# Side-chain swaps in a minibinder against gamma-glutamylcyclotransferase

The target was gamma-glutamylcyclotransferase from Microbacteriaceae.

Target sequence: MLDQPGVDDDAARTTHDVFSFGTLRQGSVQQAIYGGPVPTVPDSLVGWRLTTVRITDPAVIAASGSDEHPGIERSGDPADRVDGGVLTLDDGGLAATDRYESVGYERTSVVLASGREAWIYVPRPGVDA

Starting binder: SPPAFSREEVRRFKAANPELFFNALKFVADYGKGFSDEELERLLKELFPDAPPRMRKFLKQIR

Predicted structure:
């Protein structure tokens, strides 16, 4: 064993990969959520496509000037691809991301084009349709 | 341009009211680019009336 003096065991943490096609990739957003940049690398979802989700809350529509926001859905067609980035997070980072996405999205697991397993946030199913 | 908000100050915003902070952050990140500073200030006051003025200043820098 060559030379591991002073190994700091607080580093033995689970990491979580989160794929984002949206604002989680922005440095300013990462700074606000995580206190600084996190490792972020390009990747893609194959068999998924971008969608538009209709906003129904009148207050949000009035404030935003839009009745639409982006969503994502599984298409099953390998010709469909969504490009984005993968954030590598610790437990606290994942929890903070869950809070950031909680208003309109829920977390699910996928396998990315790279073969990497990751979380994505998808729009919540229509409210109790 | 002025210095960025410190990590400690942002942490204090989050600790004081986490749901307010994350909801307002998400709103600004998703929609803020479409608004001037004045418009965004008005919207933040309307949608997030409990957000302190310094938090609104911070959030406007995020968009």
């Amino acid at each position: 064993m060559l030379d591991q003096p002073g190994v700091d065991d607080d580093a033995a943490r689970t990491t979580h990969d989160v794929f984002s096609f949206g604002t989680l990739r922005q440095g300013s957003v990462q700074q606000a959520i995580y206190g600084g940049p996190v490792p972020t690398v390009p990747d893609s979802l194959v068999g998924w496509r971008l969608t538009t989700v209709r906003i129904t809350d009148p207050a949000v529509i009035a404030a935003s000037g839009s009745d639409e926001h982006p969503g994502i859905e599984r298409s099953g067609d390998p010709a469909d691809r969504v490009d984005g980035g993968v954030l590598t997070l610790d437990d606290g980072g994942l929890a903070a991301t869950d809070r950031y996405e909680s208003v309109g999205y829920e977390r699910t697991s996928v396998v990315l084009a790279s073969g990497r397993e990751a979380w994505i946030y998808v729009p919540r199913p229509g409210v109790d349709a | 341009s002025p210095p960025a908000f410190s990590r400690e100050e942002v942490r204090r915003f989050k600790a004081a009211n986490p749901e307010l902070f994350f909801n307002a952050l998400k709103f600004v990140a998703d929609y803020g680019k479409g608004f001037s500073d004045e418009e965004l200030e008005r919207l933040l006051k309307e949608l997030f009336p409990d957000a302190p003025p310094r938090m609104r200043k911070f959030l406007k820098q995020i968009r």

All structures and binding outcomes described here were predicted by computer, not measured.

## 1. Positions 19, 22 and 35

The first mutant binder had valine in place of Glu19 and leucine in place of both Phe22 and Phe35. Glu19 had no stable partner, Phe22 lay against target Ile33, Arg99 and Tyr100, and Phe35 met target Ser64.

The predicted consequence was greatly weakened binding. No reliable complex emerged, possibly because leucine could not cover the surface that Phe22's ring had. The starting design remained the parent.

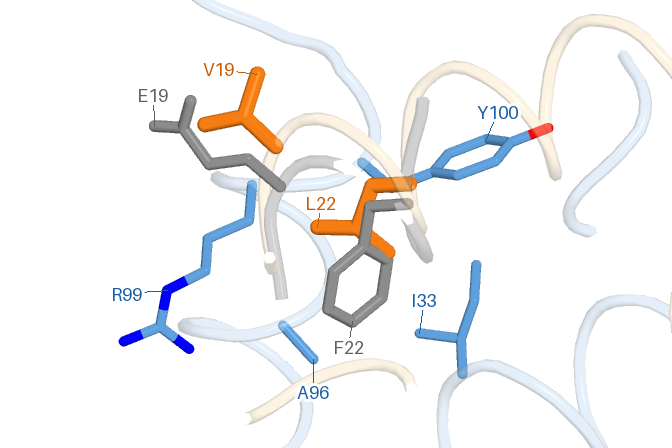
Leucine at 22 and valine at 19 are shown with target Ile33, Arg99 and Tyr100 (old side chains gray, new orange, target blue). Each close-up shows one of several predicted models, with close polar atoms joined by dashes; the text counts only contacts that most of the models share.

## 2. Positions 7, 22 and 62

Histidine stood in place of Arg7, leucine in place of Phe22 and tyrosine in place of Ile62. Arg7 had hydrogen-bonded to the backbone of target Gly35, and Ile62 had held target Ser28 through packing and a backbone hydrogen bond.

Modeling suggested that the binder lost much of its affinity. Its placement became uncertain, and the recurring Leu22 was a plausible cause.

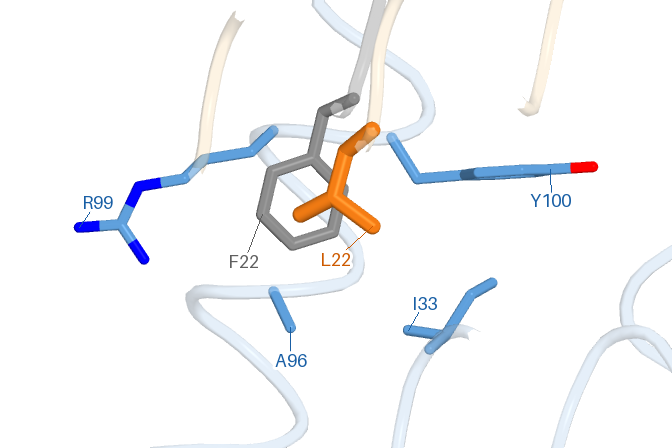
Leucine at 22 is shown with target Ile33, Arg99 and Tyr100.

## 3. Positions 21, 31 and 58

This mutant carried glutamine in place of Phe21, tryptophan in place of Tyr31 and leucine in place of Phe58. Phe58 had rested on target Ala32, which Phe21 grazed, and Tyr31 on target Ser64.

In silico, affinity fell far below the parent's. Without a dependable bound structure, the loss could not be traced to any contact.

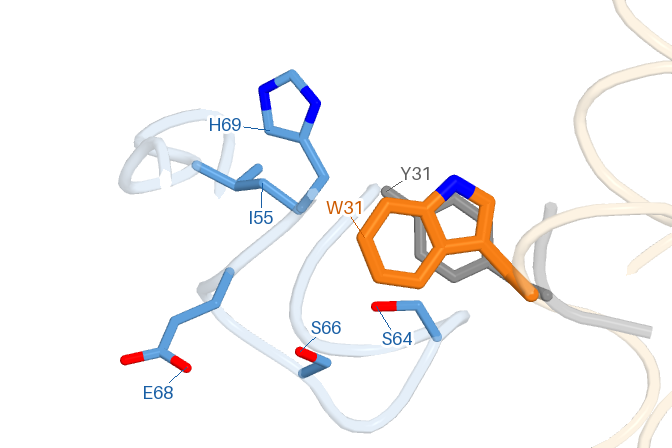
Tryptophan at 31 is overlaid on the parent's pose with target Ile55, Ser64 and Glu68.

## 4. Positions 25, 30, 33 and 62

The swaps put tyrosine in place of Leu25, valine in place of Asp30, and leucine in place of Lys33 and Ile62. Leu25 had nestled among target Ala32, Ile33 and Tyr100. Asp30 had skimmed target Thr23, and Lys33 had hydrogen-bonded to target Gln26.

The computed consequence was much weaker binding, with no settled orientation. Tyrosine may have overfilled the hydrophobic site that leucine occupied.

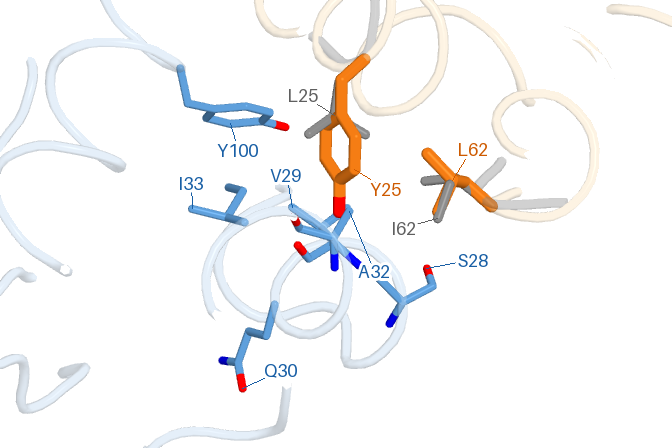
Tyrosine at 25 and leucine at 62 are overlaid on the parent's pose with target Ser28, Ile33 and Tyr100.

## 5. Positions 23, 26 and 31

Leucine went in place of Asn23, tyrosine in place of Lys26 and glutamine in place of Tyr31. Asn23 had brushed target Val103, while Lys26 lay along target Tyr100 and formed a salt bridge with target Glu101.

Modeling indicated a large loss of affinity and gave no trustworthy complex. Neutral tyrosine could not supply that salt bridge, which probably contributed.

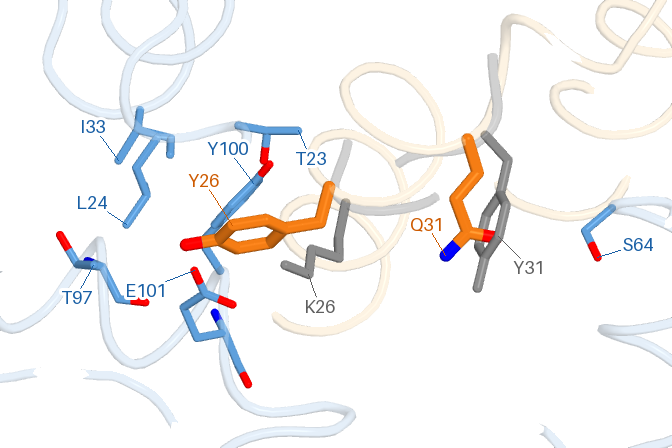
Tyrosine at 26 and glutamine at 31 are overlaid on the parent's pose with target Ser64, Tyr100 and Glu101.

## 6. Positions 7, 48 and 50

This mutant had asparagine in place of Arg7, tyrosine in place of Phe48 and glycine in place of Asp50. Only Arg7, in the first helix, had a steady partner, target Gly35.

In silico, affinity improved, and the mutant became the parent. Asn7 merely grazed target Gln31, the two loop positions stayed unengaged, and binder Phe21 settled onto target Ala32. These contacts did not clearly explain the gain.

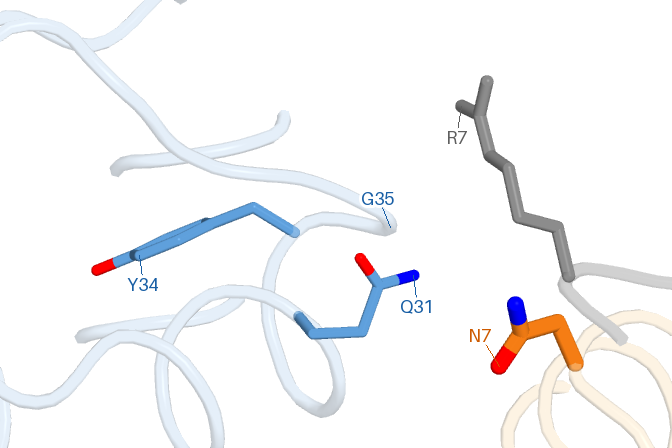
Asparagine at 7 is shown with target Gln31, Tyr34 and Gly35.

## 7. Positions 17, 23 and 60

Tyrosine stood in place of Asn17, lysine in place of Asn23 and arginine in place of Lys60. Only Asn23 had reached the target, lightly, at Ser102 and Val103.

The predicted consequence was roughly preserved binding, and the parent was kept. Lys23 skimmed target Val103. Binder Asn7 engaged target Gly35 while binder Phe21 and Phe35 lost their packing, changes that may have offset each other.

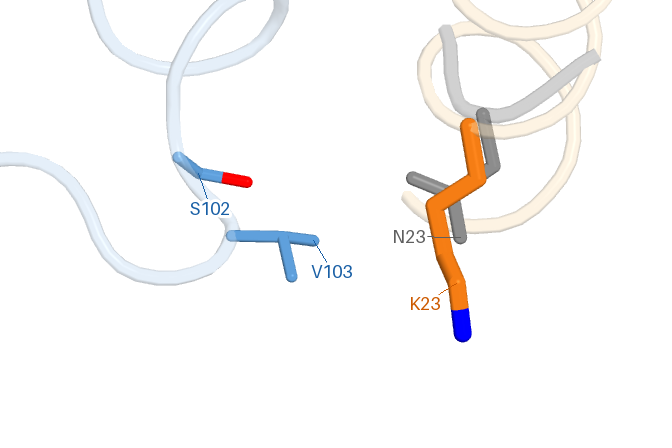
Lysine at 23 is shown with target Ser102 and Val103.

## 8. Positions 14, 22 and 62

The swaps put arginine in place of Lys14, alanine in place of Phe22 and aspartate in place of Ile62. Lys14 had hydrogen-bonded to the backbone of target Ala32 and Ile33, and in this parent Phe22 also reached target Ala96.

Modeling suggested a steep loss of affinity, with no credible docking. Removing two large hydrophobic side chains was a likely cause.

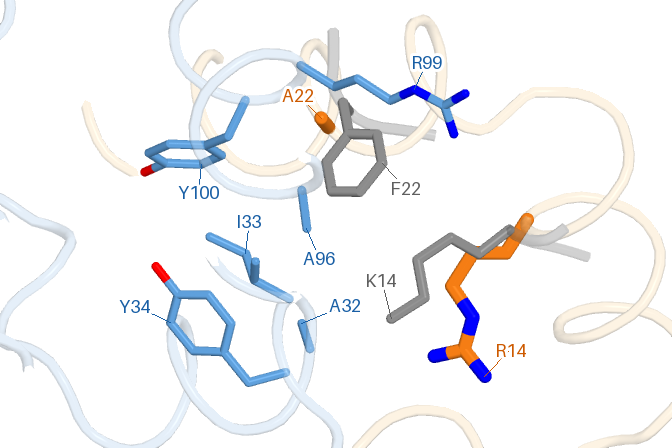
Alanine at 22 and arginine at 14 are overlaid on the parent's pose with target Ala32, Ile33 and Tyr100.

## 9. Positions 5, 50 and 58

Methionine went in place of Phe5, aspartate in place of Gly50 and arginine in place of Phe58. The only steady contact among them had been Phe58's with target Ala32.

In silico, affinity was about level with that of the parent, which was retained. Arg58 brushed target Gln31, and binder Ile62 gained packing against target Val29. The ring at 58 thus appeared dispensable.

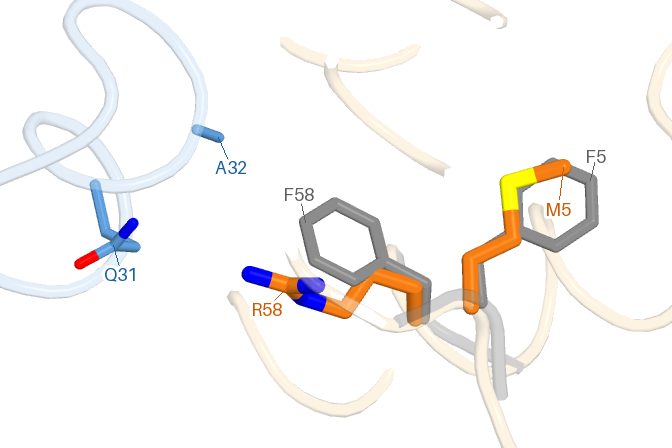
Arginine at 58 and methionine at 5 are shown with target Gln31 and Ala32.

## 10. Positions 30, 31 and 58

This mutant carried glutamate in place of both Asp30 and Tyr31, and tyrosine in place of Phe58. Asp30 had grazed target Thr23, and in this parent Tyr31 leaned on target Ile55 and hydrogen-bonded to the backbone of target Glu68.

The computed consequence was far weaker binding. The binder shifted, Glu31 only skimmed target Ser64, and binder Leu47 left target Ala63. Glu30 and Tyr58 kept their predecessors' contacts, making the loss of Tyr31 the likeliest cause.

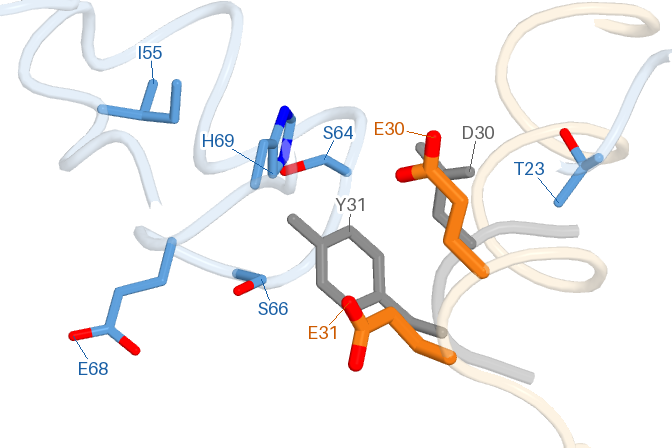
Glutamates at 30 and 31 are shown with target Thr23, Ile55, Ser64 and Glu68.

## 11. Positions 23, 35, 43 and 60

Lysine stood in place of both Asn23 and Leu43, leucine in place of Phe35 and arginine in place of Lys60. Phe35 had rested on target Ser64, and Leu43, in the third helix, on target Ala63.

Modeling suggested that the binder gained affinity, and all four swaps were carried forward. Positions 35 and 43 disengaged, and binder Leu47 left target Ala63. In the second helix, Lys23 now lay against target Ala63 and Val103, Phe27 against target Gly65, and Tyr31 against target Ser66. Mutant 7 had included Lys23 and Arg60 without benefit, so the swaps at 35 or 43 may have let this helix seat better.

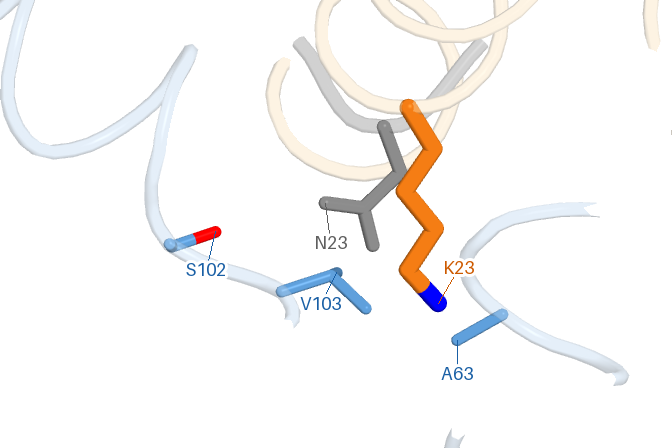
Lysine at 23 is shown with target Ala63, Ser102 and Val103.

## 12. Positions 22, 25, 31 and 58

The swaps put isoleucine in place of Phe22, tyrosine in place of Leu25, phenylalanine in place of Tyr31 and valine in place of Phe58. Phe22 and Leu25 had shared target Ile33 and Tyr100, and Tyr31 had bonded to target Glu68.

In silico, affinity declined sharply, leaving no well-defined complex. Disturbed hydrophobic packing and the missing hydroxyl at 31 could both have contributed.

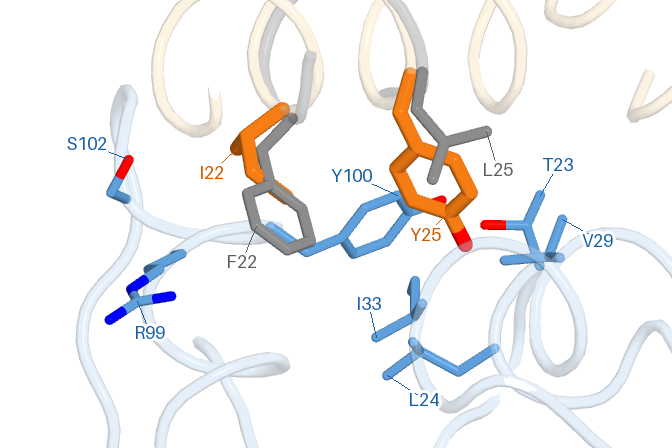
Tyrosine at 25 and isoleucine at 22 are overlaid on the parent's pose with target Ile33, Arg99 and Tyr100.

## 13. Positions 22, 27, 29 and 58

Valine went in place of both Phe22 and Ala29, proline in place of Phe27 and tryptophan in place of Phe58. Phe27 had covered target Gly65, and Ala29 had sat against target Thr23.

The predicted consequence was severely weakened binding, with no reliable arrangement. Besides the lost ring at 22, proline may have distorted the second helix.

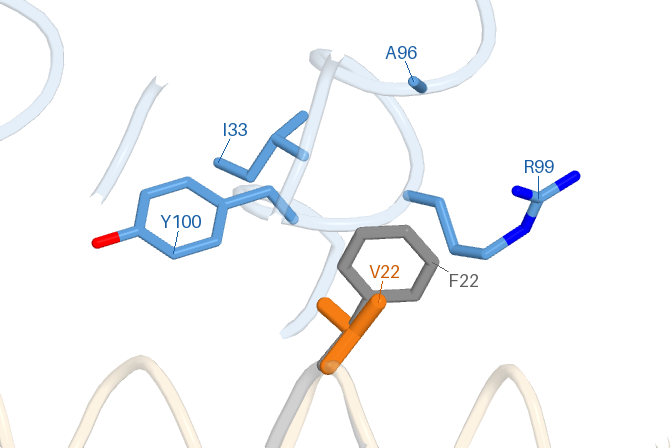
Valine at 22 is shown with target Ile33, Arg99 and Tyr100.

## 14. Positions 14, 23, 26 and 31

This mutant had glutamine in place of Lys14, tyrosine in place of Lys23, glutamate in place of Lys26 and serine in place of Tyr31. Their target partners had included Ile33, Val103, Glu101 and Glu68, respectively.

Modeling pointed to a large loss of affinity and could not place the binder securely. Glutamate at 26 probably turned attraction to target Glu101 into repulsion.

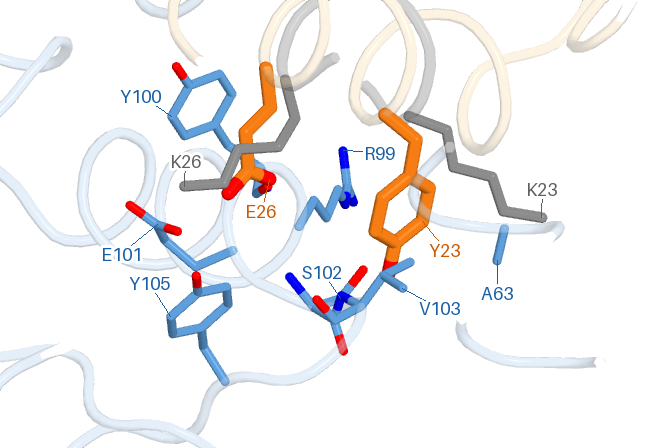
Tyrosine at 23 and glutamate at 26 are overlaid on the parent's pose with target Tyr100, Glu101 and Val103.

## 15. Positions 25, 27, 29 and 30

Histidine stood in place of Leu25, isoleucine in place of Phe27, asparagine in place of Ala29 and leucine in place of Asp30. This stretch of the second helix had contacted target residues including Thr23, Ile33, Gly65 and Tyr100.

In silico, affinity dropped far below the parent's, and no convincing complex formed. Polar side chains at 25 and 29 probably suited those closely packed sites poorly.

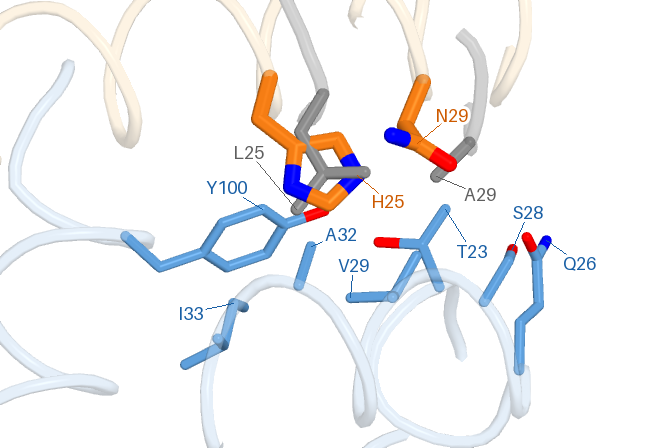
Histidine at 25 and asparagine at 29 are shown with target Thr23, Ile33 and Tyr100.

## 16. Positions 5, 17 and 58

The swaps put tyrosine in place of both Phe5 and Asn17, and isoleucine in place of Phe58. The first two were loop residues without stable partners, whereas Phe58, in the fourth helix, had met target Ala32.

The predicted consequence was strengthened binding, and this mutant became the parent. None of the new side chains held the target. However, binder Val10 reached target Ala32, and binder Asn7 hydrogen-bonded to target Gln31 and the backbone of target Gly35. The swaps may together have let the first helix approach more closely.

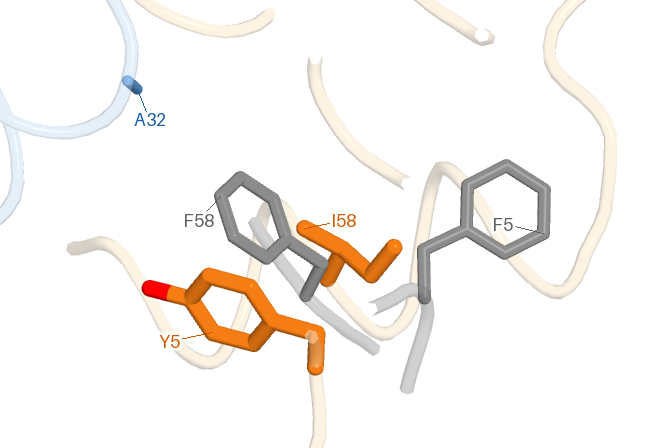
Isoleucine at 58 and tyrosine at 5 are shown with target Ala32.

## 17. Positions 7, 22, 26 and 62

Aspartate went in place of Asn7, glutamate in place of Phe22, arginine in place of Lys26 and leucine in place of Ile62. Their target partners had included Gln31, Tyr100, Glu101 and Ser28, respectively.

Modeling suggested a heavy loss of affinity, with the bound geometry unresolved. Burying a charge at 22 was probably costly, even near target Arg99.

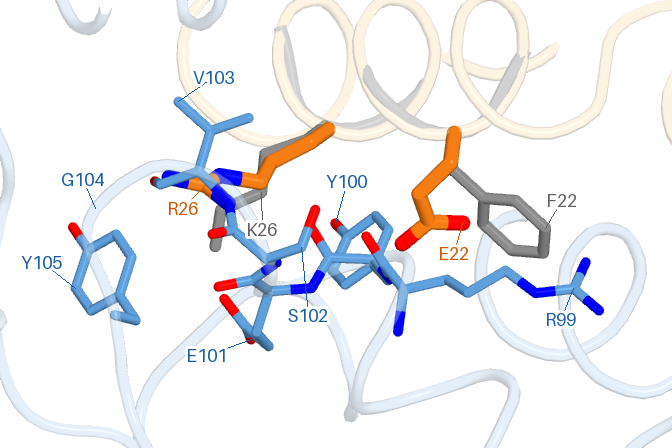
Arginine at 26 and glutamate at 22 are overlaid on the parent's pose with target Arg99, Tyr100 and Glu101.

## 18. Positions 7, 22 and 23

This mutant carried glutamate in place of Asn7, leucine in place of Phe22 and glycine in place of Lys23. Asn7 had bonded to target Gln31 and Gly35, Phe22 had covered target Ile33, Arg99 and Tyr100, and Lys23 had spanned target Ala63 and Val103.

In silico, affinity declined greatly, and the parent stood. Glu7 kept only target Gln31, Leu22 kept only target Arg99, and Gly23 scarcely reached target Ala63. Binder Lys26 gained target Tyr105, but binder Tyr48 lost a hydrogen bond to the backbone of target Ala63. Leucine apparently could not bridge the two target helices as phenylalanine had.

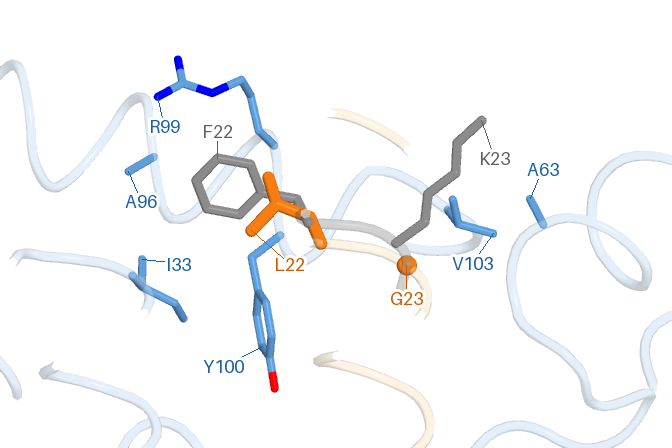
Leucine at 22 and glycine at 23 are shown with target Ile33, Ala63, Arg99 and Tyr100.

## The resulting design

Mutant 16, which inherited the swaps of mutants 6 and 11, was the best overall. Its interface was confidently modeled, and its predicted binding far surpassed the starting design's.

Final sequence: SPPAYSNEEVRRFKAAYPELFFKALKFVADYGKGLSDEELERKLKELYPGAPPRMRKILRQIR

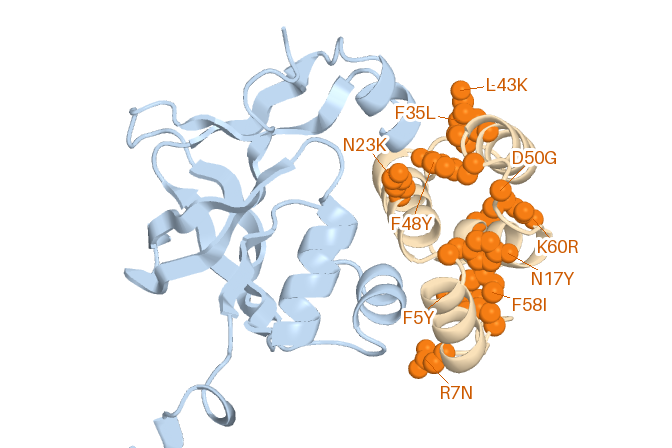
The final complex is shown with the target pale blue, the binder pale orange and side chains that differ from the start as orange spheres.

## What the predictions favored

The predictions favored an interface carried by the binder's second helix, although swaps always came in groups and each position's role remained an inference. At its center, aromatic Phe22 and aliphatic Leu25 covered target Ile33 and Tyr100, while positive Lys26 paired with target Glu101. Lys23 laid its long chain against target Ala63 and Val103, and Phe27 covered target Gly65. Small Ala29 and hydrogen-bonding Asp30 met target Thr23, and Tyr31 bonded to the backbone of target Glu68.

At the rim, polar Asn7, Lys14, Lys33 and Tyr48 supplied hydrogen bonds, and hydrophobic Ile62 lay against target Ser28 and Val29. Binder positions 35, 43 and 58 could give up their contacts.

The predictions argued against replacing Phe22, Leu25, Lys26, Tyr31 or Ile62, even with similar residues, since every mutant that did so fared far worse. Other swaps to avoid were a larger side chain at 29, proline in the second helix and an acid facing target Glu101.